Substitutions in a minibinder designed against the protease Prp

The starting design was a 68-residue, three-helix minibinder modelled against a largely helical face of the ribosomal processing cysteine protease Prp from Petrotogaceae.

Target: MVKVSFYNKKVILKGHAMHGDYGQDIVCSAISSISQYTAEFLKKEKLGSYKKKNGYLKIEYSNDELSLKIIEHMKEAMISIEKDYPGNVKVEVKNK

Starting design: MRRRERIRTARRELRRLLSQVPGSIAKRLFEFFEKFSETVDKDKRTEEEREEILFLFVLVLRFLLKFS

In silico complex, binder last:
Amino acid sequence: MVKVSFYNKKVILKGHAMHGDYGQDIVCSAISSISQYTAEFLKKEKLGSYKKKNGYLKIEYSNDELSLKIIEHMKEAMISIEKDYPGNVKVEVKNK
Amino acid sequence: MRRRERIRTARRELRRLLSQVPGSIAKRLFEFFEKFSETVDKDKRTEEEREEILFLFVLVLRFLLKFS
């Protein structure tokens, strides 16, 4: 299971993309792909930064209109995946 | 190869890779990519080209499918 928490100007992802003996958790892999691509884009464009550890990713983003739109796209995608796979993904919007 | 042809090739590869995942996941990934790319295309300040975004996304999917 992957837990995604959206705050003001940061997103924290916790959990493992893999369950079992082979990469059968394609849902968690999709969440990882979306989040890591977004994190790298924001860093490359100097619109944010990220910190990554085993089973943990924190994305910090600027107030720039581009950052906010990109993060909104990520949120929408992850909420939609959560609706289809509620046992694999939990999305929390914390407004802090 | 011309930029337009590279973009068309990358989109075709993206569609091919998405056909190898469950349809509901493929739909969400495709929607995310399209919205992401449209937003970047509208922002004139970015140096990131649509082609580079597409290639990076294709590379991520190739990696993901190798481990799924």
């Amino acid at each position: 299971m992957v837990k995604v928490s959206f705050y003001n100007k940061k997103v924290i992802l916790k959990g493992h993309a893999m369950h079992g003996d082979y990469g059968q958790d394609i849902v968690c892999s999709a969440i990882s792909s979306i989040s890591q691509y977004t994190a790298e884009f924001l860093k490359k464009e100097k619109l944010g930064s990220y910190k990554k550890k085993n089973g943990y990713l924190k994305i910090e983003y600027s107030n720039d209109e581009l950052s906010l739109k990109i993060i909104e796209h990520m949120k929408e995608a992850m909420i939609s995946i959560e609706k289809d796979y509620p046992g694999n993904v939990k999305v929390e919007v914390k407004n802090k | 190869m011309r930029r337009r042809e590279r973009i068309r090739t990358a989109r075709r590869e993206l569609r091919r890779l998405l056909s190898q995942v469950p349809g509901s996941i493929a739909k969400r990934l495709f929607e995310f990519f399209e919205k992401f790319s449209e937003t970047v295309d509208k922002d004139k300040r970015t140096e990131e080209e649509r082609e580079e975004i597409l290639f990076l996304f294709v590379l991520v999917l190739r990696f993901l499918l190798k481990f799924s």

The binder's second helix laid Ile25, Leu29, Phe32 and Phe36 along a strip running from the target's Val27 to Phe41, while its third helix covered the target's Ser33 and Tyr37. All structures and outcomes here were computed, not measured. Each mutant was built on, and compared with, the best design so far, called the template.

(1) In V21F/D43L/I53L/V60I, binder Val21 had touched the target's Ile26, Asp43 had lain against Leu66 near the like-charged Asp64, Ile53 had met Tyr37, and Val60 had met Ser33. The predicted hold on the target tightened greatly, and this mutant became the template. Phe21 additionally reached the target's Ser29 and Ala30, Leu43 rested on Glu65 and Leu66, Leu53 met Phe41, and Ile60 added Tyr37. Broader nonpolar coverage and relief of charge repulsion probably outweighed a lost salt bridge from binder Glu48, though no swap could be credited individually.

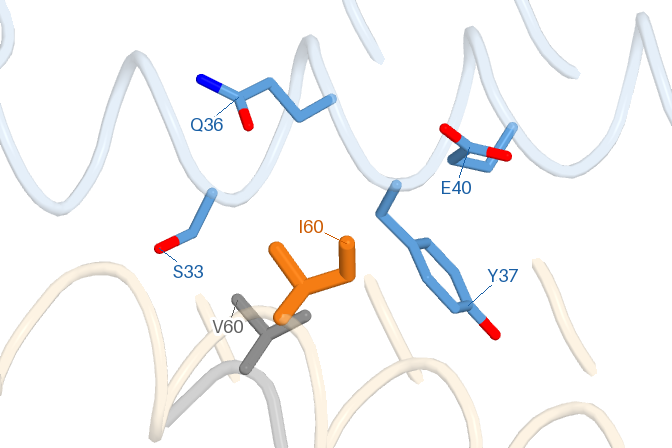
V60I beside target Ser33, Gln36, Tyr37 and Glu40, with the old side chain gray, the new one orange and target residues blue. These views use one predicted model apiece and draw its polar contacts as dashes; some don't hold up in repeat predictions, and the text doesn't count them.

(2) L64A shortened a third-helix leucine that in the template lay against the target's Ser32, Ser33 and Gln36. The swap boosted predicted binding and was carried into the template. Ala64 only grazed the target's Ser29 and Ser33, so added contact at this position could not explain the gain. Leucine may have been crowded against this polar patch.

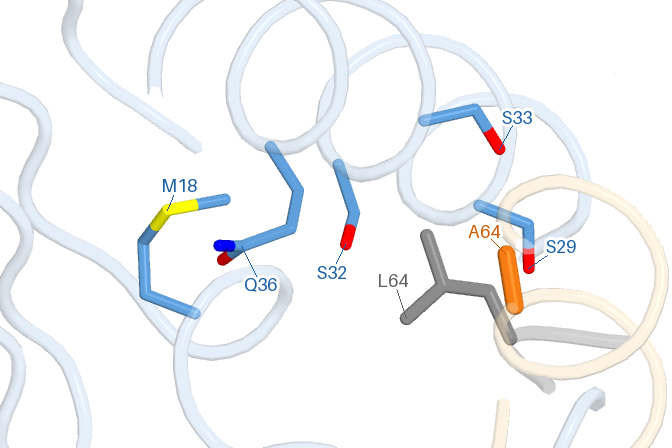
L64A near target Ser29, Ser32, Ser33 and Gln36.

(3) F32L/L61K/L65A/S68E replaced binder Phe32, which contacted the target's Ile34, Tyr37, His73, Met74 and Ala77. Leu61 and Leu65 had skimmed the target, and Ser68 had hydrogen-bonded to its Asp21 and Ser29. The mutant showed a large loss of predicted affinity and could not be placed reliably. Leucine may have underfilled the aromatic ring's site, although the other swaps could have contributed.

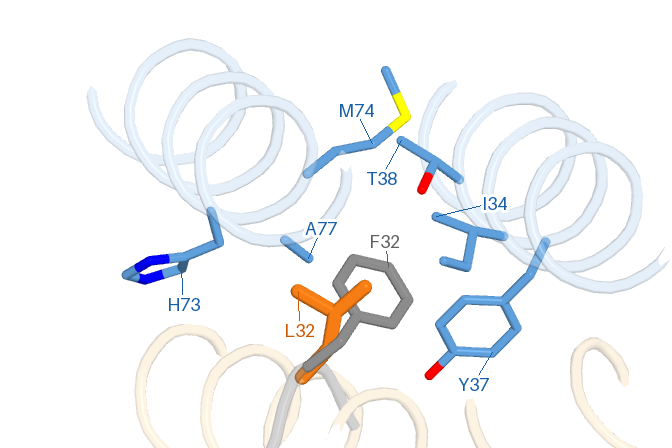
F32L among target Ile34, Tyr37, His73, Met74 and Ala77.

(4) F32V/F36Y/F57H/L61R altered binder Phe32 along with Phe36, which touched the target's Tyr37, Thr38, Phe41 and Ile70, Phe57, which touched Tyr37, and the peripheral Leu61. Relative to the template, the modelled association weakened greatly. No dependable arrangement emerged. Shrinking one ring and making two others more polar plausibly disrupted the hydrophobic cluster around the target's Tyr37.

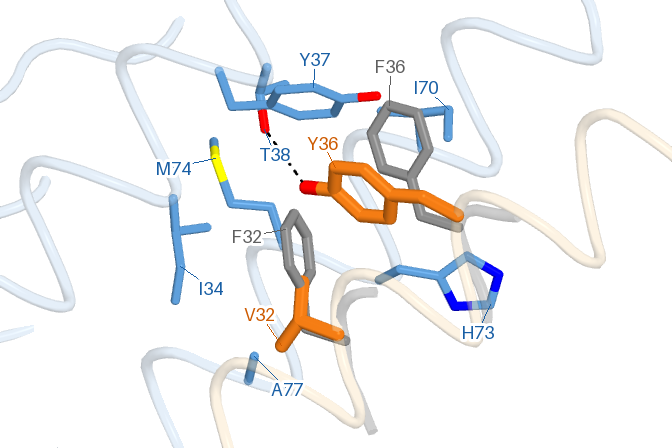
F36Y and F32V with target Ile34, Tyr37, Thr38, Ile70 and His73.

(5) F21Y/F32H/V40I/A64V changed binder Phe21, over the target's Ile26, Ser29 and Ala30, the central Phe32, Val40 against Phe41, and the lightly touching Ala64. The changes seemed to hurt predicted binding badly. His32 lost the target's Tyr37 and Met74, Tyr21 lost Ser29, Ile40 kept Phe41, and Val64 met Tyr22, Ser29, Ser32 and Ser33. A polar ring in a mostly nonpolar site, or renewed crowding at position 64, may have been responsible.

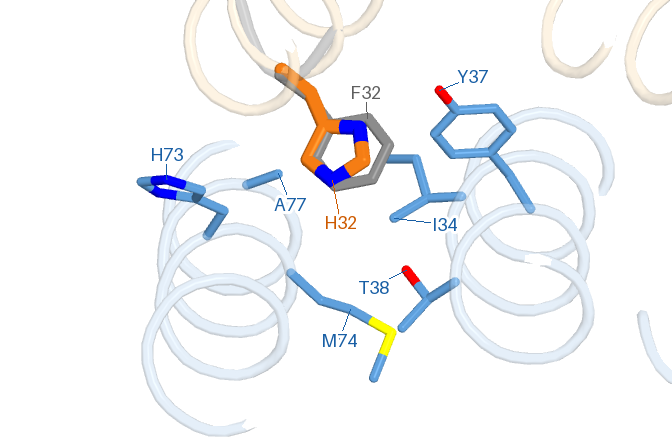
F32H among target Ile34, Tyr37, His73, Met74 and Ala77.

(6) In P22F/V40Y/L43A/F67Y, binder Pro22 had contacted the target's Ile26, Val40 had met Phe41, Leu43 had covered Glu65 and Leu66, and Phe67 had brushed Gly20. The predicted hold loosened greatly. Phe22 kept its partner, and Tyr40 added a hydrogen bond to the target's Glu45, but Ala43 scarcely reached Leu66 and Tyr67 made no lasting contact. The new bond perhaps could not offset poorer packing at this end of the second helix.

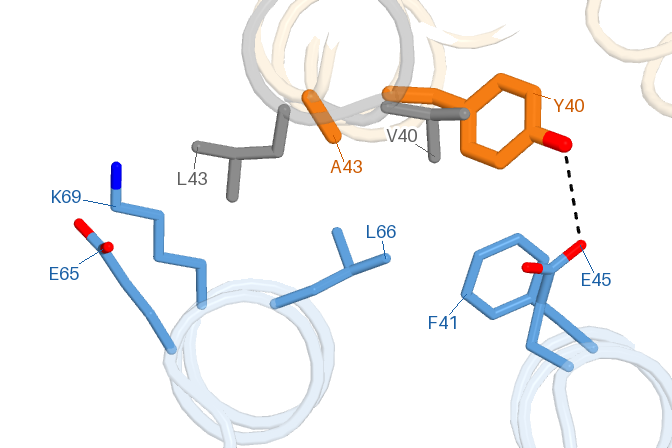
V40Y and L43A near target Phe41, Glu45, Glu65 and Leu66.

(7) F32M/F36I/E49N/A64P replaced both central phenylalanines of the binder, Glu49 near the target's like-charged Glu45, and Ala64 beside Ser29 and Ser33. The swaps reduced predicted binding. Met32 lost the target's Met74, Ile36 exchanged Thr38 and Phe41 for His73, and Asn49 and Pro64 made no persistent contacts. Aliphatic side chains may have filled the strip less well than rings, and proline may have distorted the third helix.

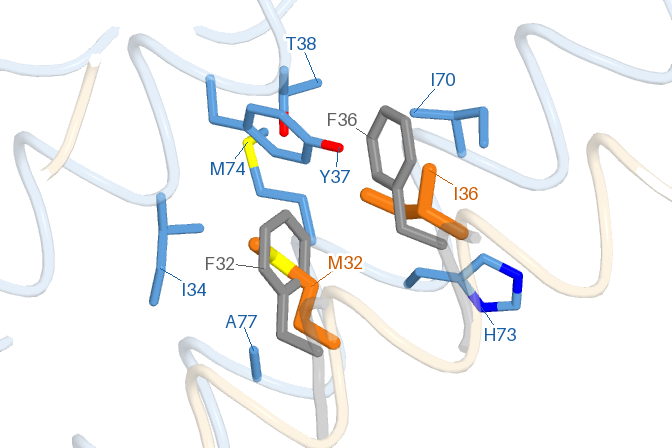
F32M and F36I with target Ile34, Tyr37, Thr38, Ile70 and Met74.

(8) In L29F/K44N/F57Y/S68W, binder Leu29 had rested on the target's Ala30 and Ile34, Lys44 had paired with Glu45, Phe57 had met Tyr37, and Ser68 had bonded to Asp21 and Ser29. Predicted affinity fell steeply, and the binder's position became uncertain. Added bulk at three sites and removal of a salt bridge were possible causes that could not be separated.

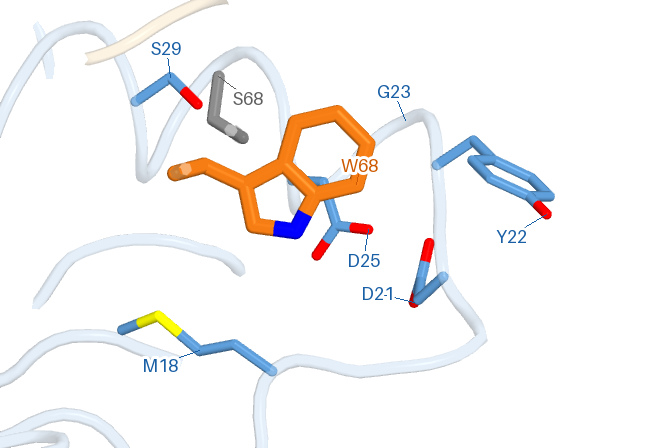
S68W near target Asp21, Tyr22, Gly23 and Ser29.

(9) K35Y/V40A/E52L/L61K removed binder Lys35, which lay on the target's His73 and formed a salt bridge with Glu76, and Val40, which touched Phe41. Glu52 and Leu61 had made only glancing contact. The modelled association was much weaker than the template's, with no trustworthy placement. Alanine may have exposed the target's Phe41, while a charge at position 61 may have unsettled the binder's own fold.

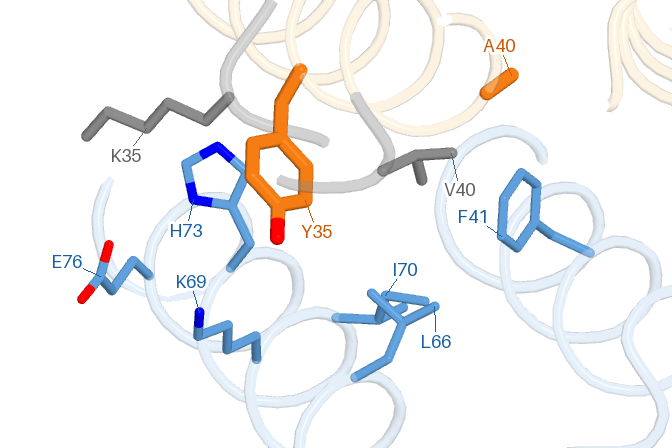
K35Y and V40A near target Phe41, Ile70, His73 and Glu76.

(10) L29V/F32V/T39S/F57I trimmed binder Leu29, Phe32 and Phe57, which together covered the target's Ala30, Ile34 and Tyr37, and Thr39, which touched Lys69 and hydrogen-bonded to His73. The changes appeared to hurt predicted binding severely. The complex could not be modelled with confidence. Four smaller side chains probably left gaps, and valine also favors helices less than leucine does.

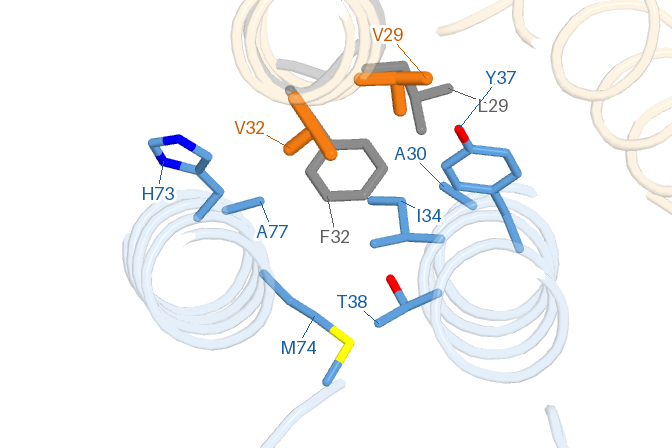
F32V and L29V with target Ala30, Ile34, Tyr37 and Ala77.

(11) E31K reversed the charge of a second-helix residue that had no stable contact with the target. The predicted hold was essentially unchanged, and the template was retained. Lys31 also stayed clear of the target, which probably explained why either charge was acceptable.

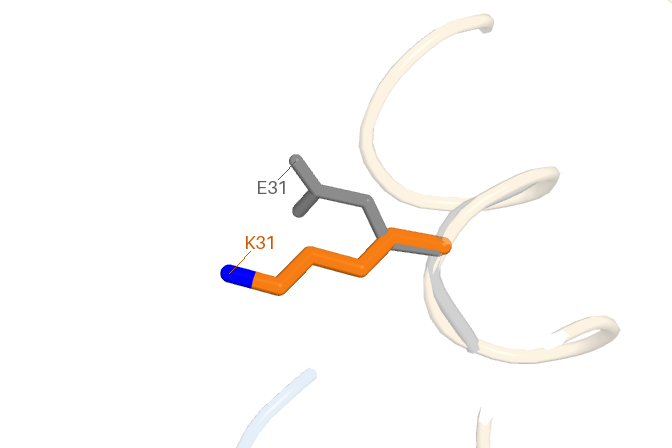
E31K, with no target residue close enough to be drawn.

(12) In Q20K/I25K/K44D/L53M, binder Gln20 had grazed the target's Ile26, Ile25 had contacted Val27 and Tyr85, Lys44 had paired with Glu45, and Leu53 had lain against Phe41. The swaps sharply reduced predicted binding, leaving no credible arrangement. Lysine at position 25 would have brought charge to a hydrophobic patch, and Asp44 could have repelled the target's Glu45.

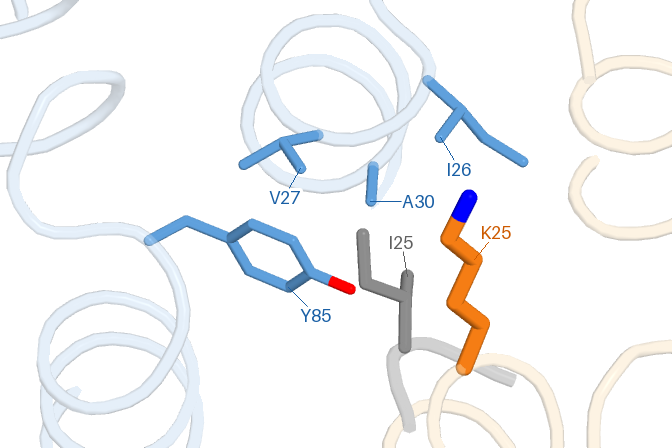
I25K near target Ile26, Val27, Ala30 and Tyr85.

(13) Q20M replaced the first-helix glutamine that lightly brushed the target's Ile26. Predicted affinity stayed about level, and the swap was not kept. Met20 made the same faint contact, suggesting that the position lay too far out for added hydrophobicity to matter.

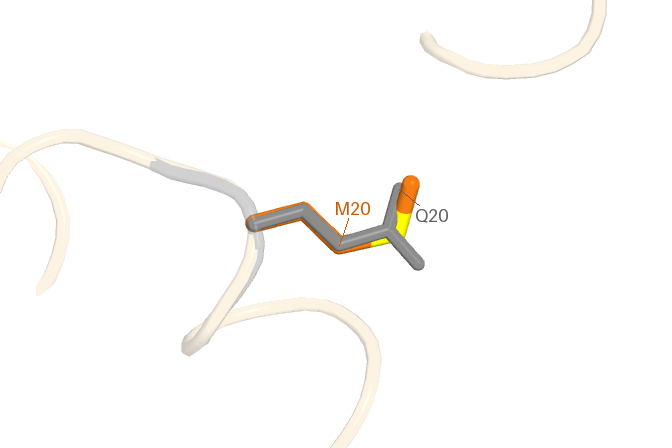
Q20M, with no target residue near enough to be shown.

(14) K35F exchanged the binder lysine that contacted the target's His73 and Glu76. Relative to the template, the modelled association hardly altered, and the swap was not adopted. Phe35 lay against the target's Lys69, Ile70 and His73, while binder Phe32 lost His73 and Met74, and binder Arg45 paired with the target's Glu45. New contacts may have balanced those lost, so the salt bridge to Glu76 appeared replaceable.

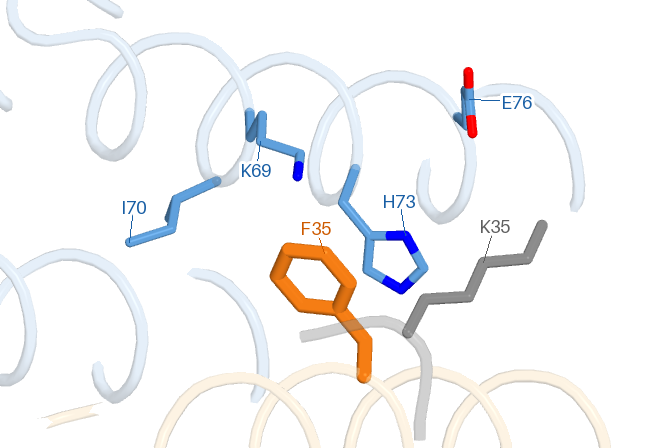
K35F near target Lys69, Ile70, His73 and Glu76.

(15) S68I replaced the binder's terminal serine, which hydrogen-bonded to the target's Ser29 and, backbone to backbone, to Asp21. The change seemed to do little to predicted binding, and the template stood. Ile68 lost both bonds and only skimmed the target's Ile26 and Ser29. Such bonds at an exposed chain end probably contributed little.

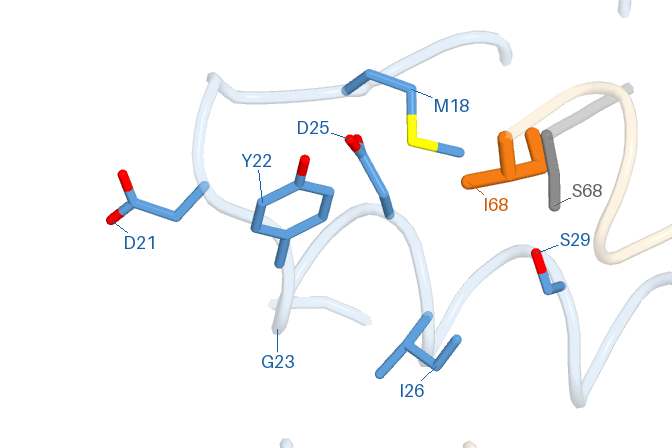
S68I near target Asp21, Ile26 and Ser29.

(16) In L29F/F33L/K35R/L43Y, binder Leu29 had touched the target's Ala30 and Ile34, Phe33 had grazed Tyr37, Lys35 had engaged His73 and Glu76, and Leu43 had covered Glu65 and Leu66. The predicted hold loosened greatly. Phe29 added the target's Ser33, Leu33 settled against Tyr37, Arg35 preserved the lysine's interactions, and Tyr43 hydrogen-bonded to Glu65. These contacts did not explain the decline, although the larger rings may have strained the fit.

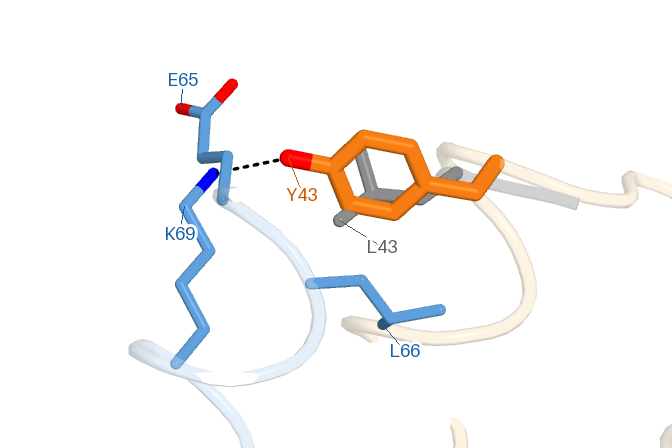
L43Y near target Glu65, Leu66 and Lys69.

The best design overall was mutant 2, V21F/D43L/I53L/V60I/L64A relative to the start. Its interface was modelled with confidence, and its predicted binding was far better than the starting design's.

Final design: MRRRERIRTARRELRRLLSQFPGSIAKRLFEFFEKFSETVDKLKRTEEEREELLFLFVLILRFALKFS

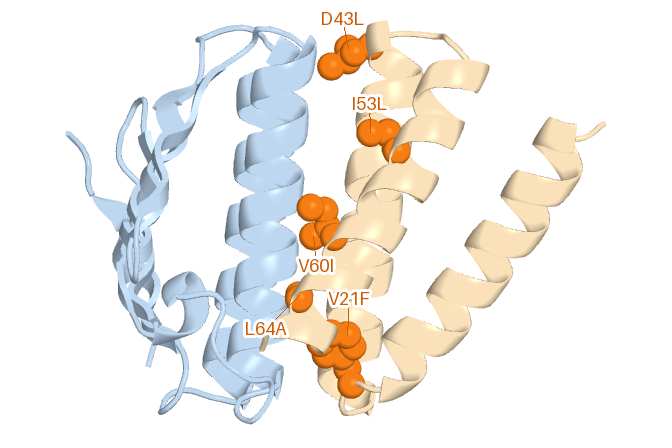
The final complex, with the target pale blue, the binder pale orange and side chains that differ from the start shown as orange spheres.

The predictions favored a continuous hydrophobic surface on the binder. At its center were Phe32, against the target's Ile34, Tyr37, His73, Met74 and Ala77, and Phe36, against Tyr37, Thr38, Phe41 and Ile70. Binder Leu53, Leu56, Phe57 and Ile60 completed the cover over the target's Tyr37 and Phe41. At one end, binder Phe21, Ile25 and Leu29 met the target's Ile26, Val27, Ala30 and Ile34. At the other, nonpolar Val40 and Leu43 met Phe41 and Leu66, with Lys44 opposite the target's Glu45. Position 64, facing the target's serines, did better with alanine than leucine, while positions 20, 31, 35 and 68 each tolerated a very different side chain.

The predictions disfavored mutants with smaller or more polar residues at binder positions 32, 36 or 57, a resized side chain at 29, positive charge at 25 or 61, or aspartate facing the target's acidic residues. These swaps always came in combination, so each individual caution remained an inference.